# Tuning a nanobody against a POTRA domain-containing protein

An aspartate sits in a loop of our target, a POTRA domain-containing protein from an Acidobacteriota bacterium, with the starting nanobody's CDR2 gathered around it. Beside it, strands present a mix of acidic, small polar and hydrophobic side chains. Every structure and binding effect here is a prediction model's plausible guess, with no measurement behind it.

Target sequence: MLRTFRAHETVIIFCMLFLIGHSQQAQEVPSEEHIDSVMAAKVASIKEYGLRETESSSEMSTRFSEEEIARFLSDSNHMPNSVRDIEIALARDNRFIASSVIDLDRIEVPRSDDLLNPMNYLQGQLPMVMEAKVYSETGRGRLEIERVELAGIELPDVLVREMIARYTRSANNPDGWDIDAFYVFPYRIEEVRVDSGEVIVVQ

Starting nanobody: QVQLQESGGGLVQAGGSLRLSCAASGSIYRIGSTTWYRQAPGKQREWVATMKRRGSLYYASSVEGRFTLSRDNAKNTVYLQMNSLKPEDTAVYYCNLLQSFTMYWGQGTQVTVSS

This is the structural model for those sequences.
């Protein structure tokens, strides 16, 4: 399997790593709520641990609540403007549900030549629900996307993979995110777990 | 466990109004994201409206301006006020609740709009 060096740095477990990577770029005035300040401190602690030149002898764990994750992902600096109102439900066994509203007028949706395909008729702002499982080990992780619904219509796996790759392309990741690949965590993160009501980052 | 009960459907003449209720029972601290869908005979299920947990409201273009979502957190109930009803609104209306990690569905309530 051919994977570029930079693809590993754009982990989409990196959604969870948005918590870590983007706090230092806050040019907009964020909310001054208690959750924001606590989350900023947690992100700073993760970065400080990972950037040390001398390894610590002790393991560190940082826990994030559902609200902290949802607020971080809903920040306009971390998600395209076509994705709004992200809510996260965290379950045991590394599983979660993410729900959002997608503005199809701000993205190009592949259209089918089959005129009876309901995807050809979707437009505007539509609710999306994603069910997924996190796999994490040995300093790397991936997401297994189990189900995606758009406006109550379950999307075919091929379409989901194409849309993810398309809308995660960047200068540093020109092919976009490959959901089948494992990605290396930054900041010496060894594991990311999802348990009931929380995300646990282990360093 | 959580159970949903839709109510408020019925027969109404075009131009009339109905209010649907989606009442959640069981161990619920605070009602989560709630979505209304509808399905007419022989058609695919259609999204109608969504209220996110934080209160943001989204409507399908076919109902915007005519339908209004609201909720009563004390009763764990979400309401869909349907005004200026048209025969095209005839369908079984379903409530979907995303609560914690589980999606719950009601049994549906029939809305029939006669001309």
């Amino acid at each position: 399997m051919l994977r570029t060096f930079r693809a590993h740095e754009t982990v989409i477990i990196f959604c969870m790593l948005f918590l870590i990577g983007h706090s230092q770029q806050a040019q907009e005035v964020p909310s001054e709520e208690h959750i924001d300040s606590v989350m900023a401190a947690k992100v700073a602690s993760i970065k400080e641990y990972g950037l040390r030149e001398t390894e610590s002898s002790s393991e560190m764990s940082t826990r994030f609540s559902e609200e902290e994750i949802a607020r971080f992902l809903s920040d306009s600096n971390h998600m395209p403007n076509s994705v709004r109102d992200i809510e996260i439900a965290l379950a045991r066994d590394n599983r979660f549900i993410a729900s959002s509203v997608i503005d199809l007028d701000r993205i190009e949706v592949p259209r089918s030549d089959d005129l009876l395909n309901p995807m050809n008729y979707l437009q505007g702002q539509l609710p999306m629900v994603m069910e997924a499982k996190v796999y994490s080990e040995t300093g790397r992780g991936r997401l297994e996307i189990e189900r995606v619904e758009l406006a109550g219509i379950e999307l075919p796996d091929v379409l989901v993979r194409e849309m993810i790759a398309r809308y995660t392309r960047s200068a540093n990741n020109p092919d976009g995110w490959d959901i089948d690949a494992f990605y290396v965590f930054p900041y010496r993160i060894e594991e990311v777990r999802v348990d009931s009501g929380e995300v646990i980052v282990v360093q | 466990q959580v159970q949903l009960q839709e109510s408020g459907g019925g027969l109404v003449q075009a131009g009339g109004s109905l209010r649907l209720s989606c009442a959640a029972s069981g161990s619920i601290y605070r009602i989560g994201s709630t979505t209304w869908y509808r399905q007419a005979p022989g058609k695919q299920r259609e999204w109608v409206a969504t209220m996110k947990r934080r209160g943001s409201l989204y409507y399908a273009s076919s109902v915007e301006g005519r339908f209004t979502l609201s909720r009563d957190n004390a009763k764990n109930t979400v309401y869909l006020q349907m005004n200026s009803l048209k025969p095209e609104d005839t369908a079984v209306y379903y409530c979907n609740l995303l609560q914690s990690f589980t999606m719950y569905w009601g049994q549906g309530t029939q809305v029939t709009v006669s001309s």

Numbering runs sequentially along each chain, without an antibody scheme. The aspartate is the target's D85, met by the binder's K52, S56 and Y58. The binder's CDR3 covers the patch around target I97, while its framework residues Y37, R45 and W47 lie near target L126, P127, A151 and G152. Each candidate is made from and compared with the reference, the best design so far.

## Y58->F

In CDR2, the binder's Y58 hydrogen-bonds to target D85 and rests against D85, V101 and Q125. Phenylalanine keeps the ring and drops the hydroxyl.

The substitution is predicted to diminish binding sharply, and the nanobody can no longer be placed reliably. Since only the hydroxyl is missing, its bond to D85 is probably an anchor.

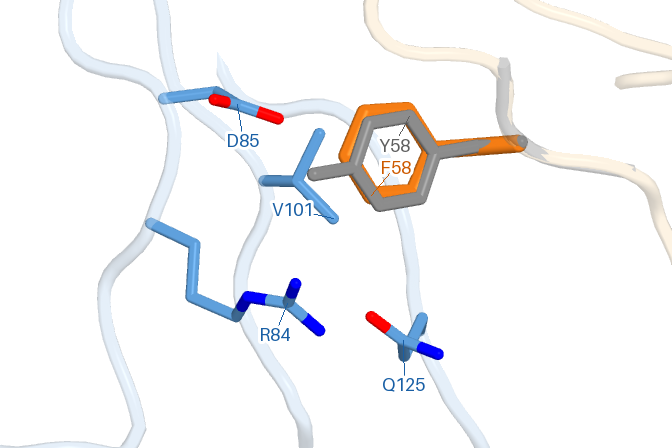
Y58->F laid onto the reference pose, with the old side chain gray, the new one orange and target R84, D85, V101 and Q125 blue. Each close-up shows one of several predicted models, with close polar atoms joined by dashes; only those that persist from model to model count as bonds in the text.

## K52->L

The binder's K52, also in CDR2, forms a salt bridge with target E87 and hydrogen-bonds to S99 and the D85 backbone. Leucine offers a branched hydrocarbon instead.

Predicted binding diminishes greatly, with no dependable pose. Leucine likely puts greasy bulk into a polar spot while replacing none of lysine's bonds.

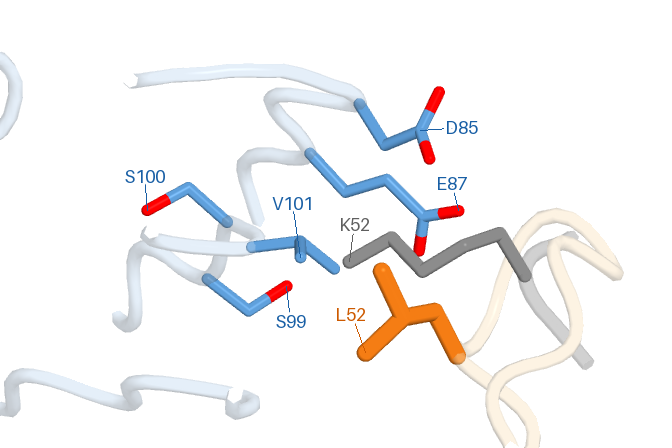
K52->L beside target D85, E87 and S99.

## K52->P/Y58->F/L98->V

This candidate changes the binder's K52 and Y58, both in contact with target D85, and shortens L98, a CDR3 residue lying on target I97.

Together they are predicted to diminish binding severely, leaving the pose uncertain. Y58->F does that much alone, so we learn little about the proline or valine.

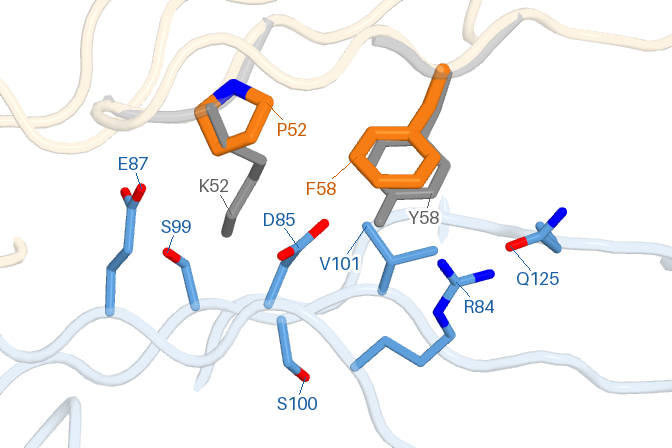
K52->P/Y58->F laid onto the reference pose, near target D85, E87, V101 and Q125.

## K52->H/L98->V/F101->Q

Histidine replaces the lysine facing target D85 and E87, and valine the leucine on I97. Glutamine replaces the binder's F101, whose ring lies across target A91, R95, F96 and I97.

Binding is expected to diminish steeply, and no convincing complex emerges. Losing polar bonds in CDR2 and hydrophobic cover in CDR3 could both contribute.

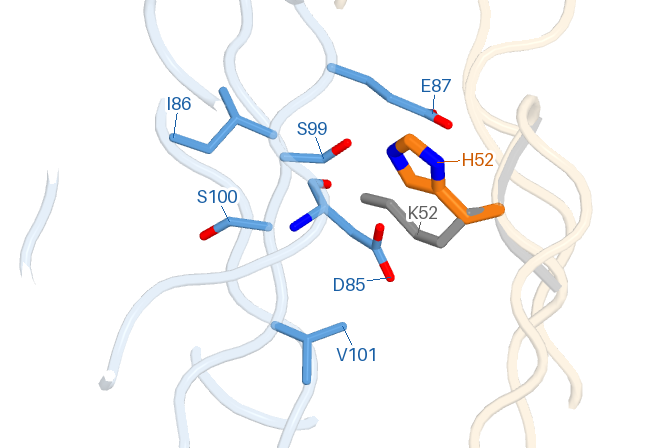
K52->H laid onto the reference pose, near target D85, E87 and S99.

## M103->F

The binder's M103, in CDR3, only grazes target V129, E131 and E149. Phenylalanine trades its flexible chain for a ring.

This is predicted to boost binding, and the candidate becomes the reference. F103 settles against target I97 and V129, where a broad, rigid ring probably covers the hydrophobic strand surface better than methionine does.

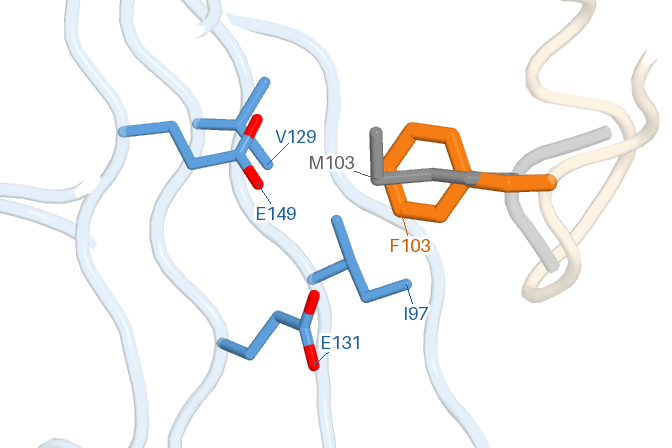
M103->F among target I97, V129, E131 and E149.

## Y58->D

Aspartate takes the place of the binder's Y58, which still hydrogen-bonds to target D85 and leans on V101.

The prediction is for greatly diminished binding, without a trustworthy pose. Aspartate lacks the ring and reach of tyrosine, and its charge may be repelled by D85.

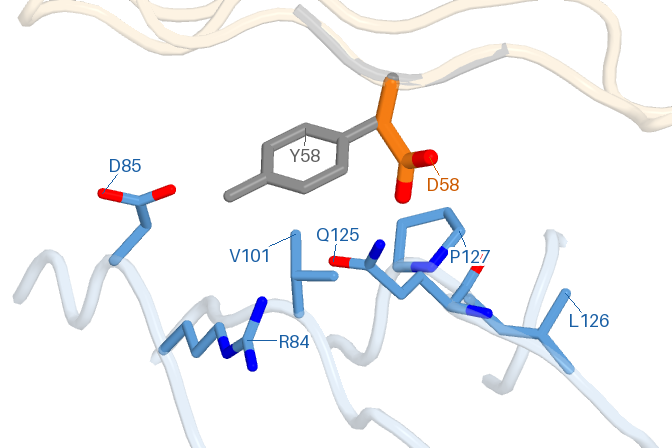
Y58->D laid onto the reference pose, near target R84, D85, V101 and Q125.

## S33->Q

In CDR1, the binder's S33 just brushes target E87. Glutamine is also polar, but longer.

The substitution is predicted to boost binding strongly and joins F103 in the reference. Q33 hydrogen-bonds to target S99, which serine is presumably too short to reach. Elsewhere, the binder's R54 gains a hydrogen bond to the backbone of target I86, while K52 loses its salt bridge with target E87. Some of the benefit may therefore come from neighbors resettling.

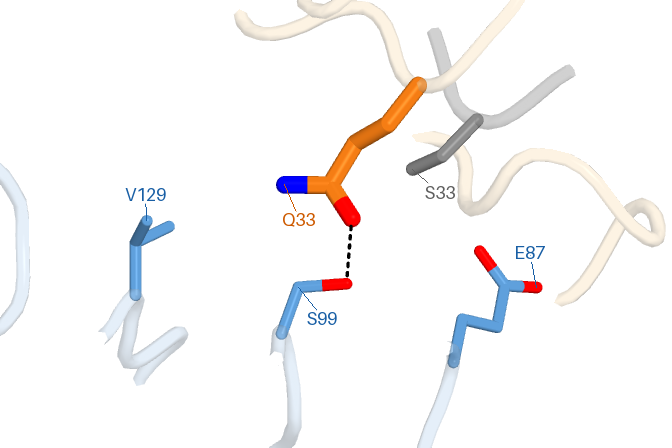
S33->Q with target E87, S99 and V129.

## Q33->R

The binder's new Q33, bonded to target S99, now becomes arginine.

Modelled binding diminishes drastically, and the nanobody has no clear placement. A positive charge might seem suited to nearby target E87, but the space probably fits glutamine's neutral amide better than a longer, charged group.

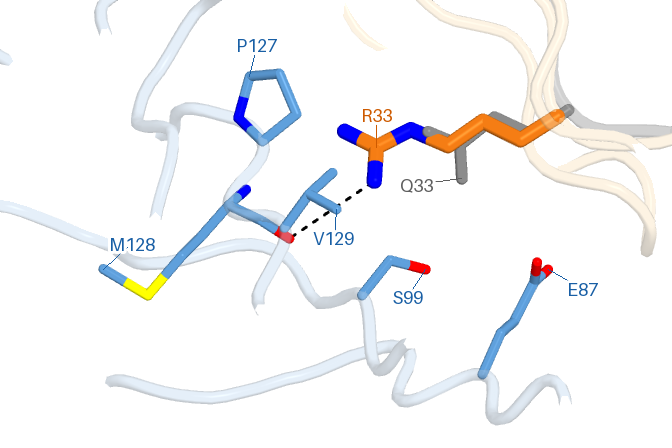
Q33->R with target E87, S99, P127 and V129.

## S100->M

The binder's S100, in CDR3, makes only glancing contact with target A89. Methionine adds length and hydrophobic surface.

The change is predicted to diminish binding. M100 still only skims A89, and the binder's R54 loses its bond to the target I86 backbone. The extra bulk apparently buys no packing, though the contacts don't explain the effect on R54.

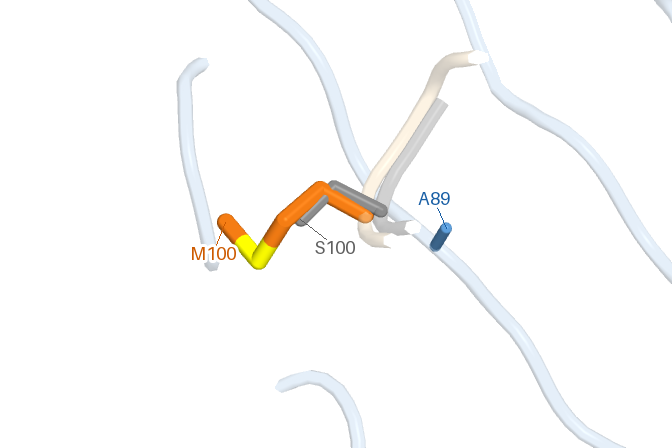
S100->M next to target A89.

## K52->S

In the reference, the binder's K52 lies against target D85 and E87 and hydrogen-bonds to S99 and the D85 backbone. Serine shortens it considerably.

Binding is predicted to diminish. S52 hydrogen-bonds to D85, but the nanobody shifts. Its Y37 moves from target G152 to L126, its W47 exchanges P127 for G124, and its Q44 meets Y121. Its Q33 also lets go of target S99. A small residue seems to fit here, though it may not hold the pose as lysine does.

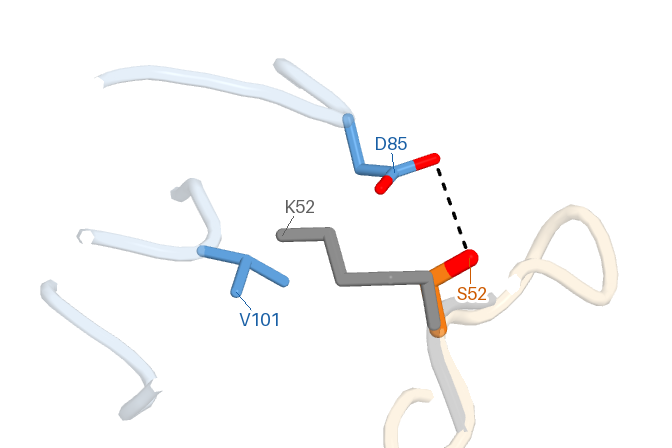
K52->S near target D85 and V101, with the old binder laid onto the new pose.

## Y58->F with Q33 and F103

This candidate removes the hydroxyl linking the binder's Y58 to target D85, now with Q33 and F103 present.

Once again, predicted binding diminishes sharply and the pose becomes unreliable. The gains elsewhere apparently cannot stand in for that hydrogen bond.

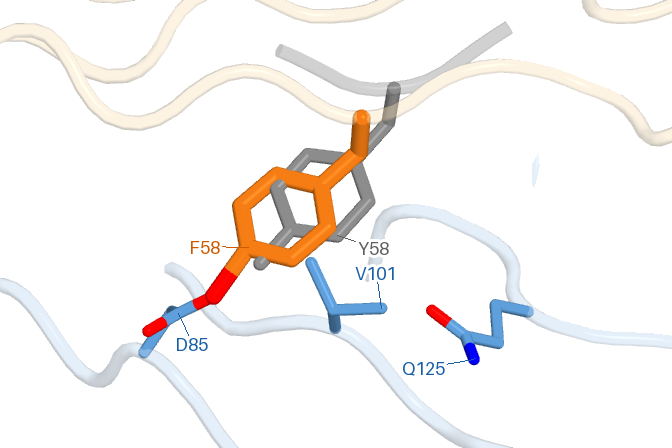
Y58->F beside target D85, V101 and Q125.

## K52->Y/R54->Y/S56->K

These substitutions all fall in CDR2. The binder's K52 touches target D85, E87 and S99, and its S56 hydrogen-bonds to D85. Its R54 forms a salt bridge with E67 on a target helix and also contacts I86 and E87.

The set is predicted to diminish binding heavily, and no arrangement is credible. Bulky rings may crowd the site as polar bonds disappear, but the individual effects can't be separated.

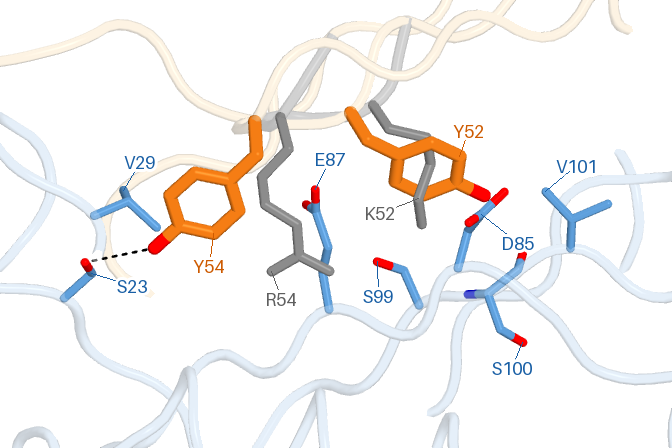
K52->Y/R54->Y with target residues including D85, E87, S99 and V101.

## Y58->R

Arginine replaces the binder's Y58, offering a positive charge where the tyrosine meets target D85 and V101.

Expected binding is greatly diminished, with the complex left unresolved. Taken with phenylalanine and aspartate, this suggests that the position needs both a ring and a well-placed hydroxyl, and that opposite charge is no substitute.

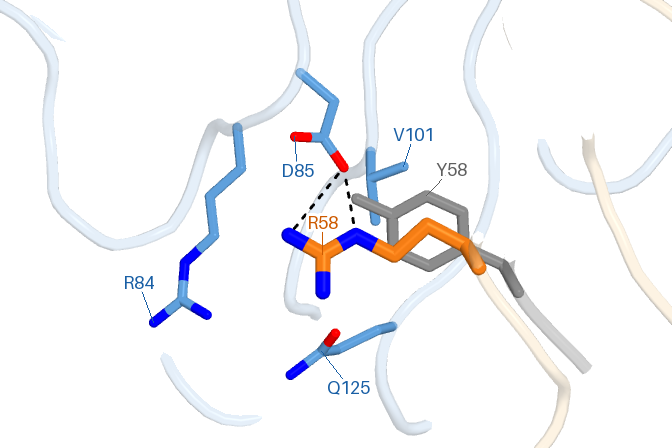
Y58->R laid onto the reference pose, near target R84, D85, V101 and Q125.

## G32->L/K52->A/L57->T

Neither the binder's G32 in CDR1 nor its L57 in CDR2 has a lasting contact with the target. Its K52, here trimmed to alanine, engages target D85, E87 and S99.

The combination is predicted to boost binding, and all three substitutions enter the reference. L32 nestles against target E87 and I88, A52 touches D85, and T57 makes no consistent contact. The binder's R30 gains salt bridges with target E67 and E87 and a hydrogen bond to the I88 backbone. Hydrogen bonds from binder Q33, R53 and R54 to target S99, E87 and I86, respectively, are lost.

The new CDR1 grip plausibly outweighs the missing lysine, although no single substitution can take the credit.

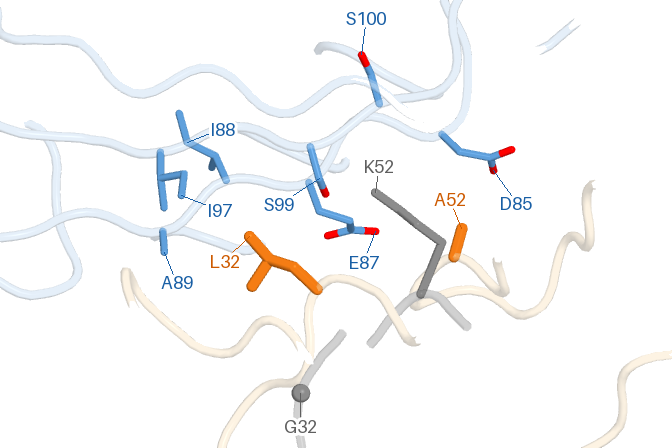
G32->L/K52->A among target D85, E87, I88 and S99.

## S56->N

The binder's S56 hydrogen-bonds to target D85. Asparagine swaps its hydroxyl for a larger amide.

Predicted binding is essentially unchanged, so the reference keeps serine. N56 preserves the bond and adds some packing against D85, suggesting that either small donor will serve.

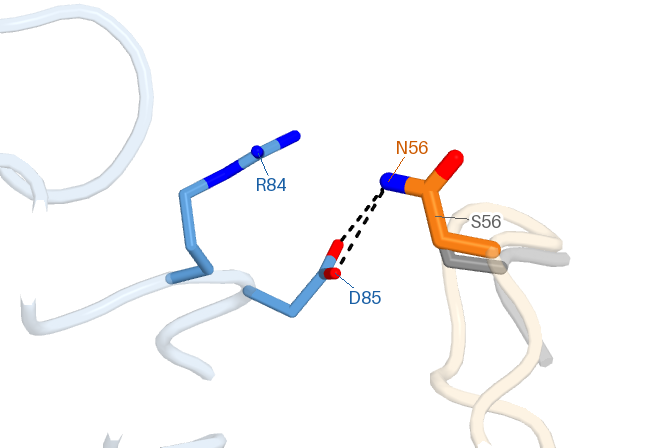
S56->N beside target R84 and D85.

## Y29->F/R30->G/F103->V

In CDR1, the binder's Y29 lightly touches target E66, while its R30 rests on E66, pairs with E67 and E87, and bonds to the I88 backbone. Its F103 covers target V129.

Replacing all three is predicted to diminish binding dramatically. None of the new residues keeps a stable contact, and the binder's R54 loses its salt bridge with target E67. Removing R30 looks costly, but the smaller side chain at 103 and the change at 29 may share the blame.

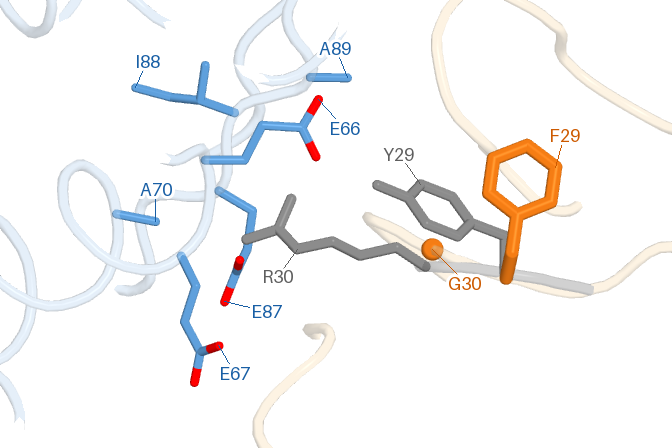
Y29->F/R30->G near target E66, E67, E87 and I88.

## L98->Q

The binder's L98 sits on target I97 and V129. Glutamine brings a polar tip to this CDR3 position.

Computed binding holds about level, and leucine stays. Q98 hydrogen-bonds to target S99. The binder's Q33 gains contact with target S99 and the S100 backbone, and its F103 with I97, while its L32 leaves I88. These gains seem to roughly offset the lost packing.

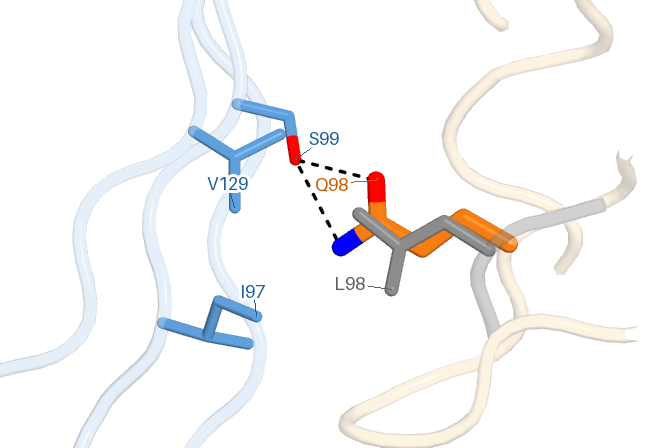
L98->Q with target I97, S99 and V129.

## The design with G32->L/S33->Q/K52->A/L57->T/M103->F

The best design overall carries these five substitutions. Together they are predicted to boost binding greatly over the start, with a confidently modelled interface.

Final nanobody: QVQLQESGGGLVQAGGSLRLSCAASGSIYRILQTTWYRQAPGKQREWVATMARRGSTYYASSVEGRFTLSRDNAKNTVYLQMNSLKPEDTAVYYCNLLQSFTFYWGQGTQVTVSS

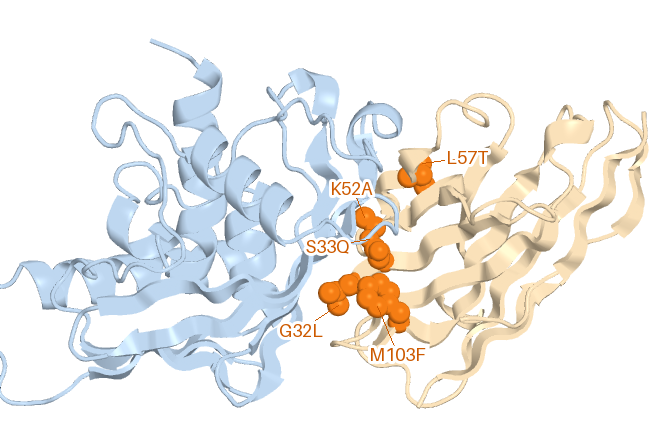
The whole final complex, with the target pale blue, the binder pale orange and side chains that differ from the start as orange spheres.

## What this target wants from a binder

The predictions most clearly favor tyrosine at binder position 58, with its hydroxyl on target D85 and its ring against V101 and Q125. A small donor at binder position 56, serine or asparagine, also suits D85.

Around target E67 and E87, the favored design supplies arginines at 30 and 54, with leucine at 32 against the neighboring strand. Glutamine is the preferred residue tried at 33, although its bond to target S99 is absent from the final model. Position 52 depends on context: lysine beats leucine or serine as single changes, while alanine is supported only alongside L32 and T57.

On the hydrophobic strands around target I97 and V129, the predictions favor phenylalanine at binder position 103 and accept leucine or glutamine at 98. Binder F101, Y37 and W47 provide further packing, though none is tested alone.

The predictions argue against phenylalanine or charged residues at 58, arginine at 33, leucine at 52 and methionine at 100. They also disfavor combinations that strip away the binder's arginines facing the acidic patch or its rings covering the strands.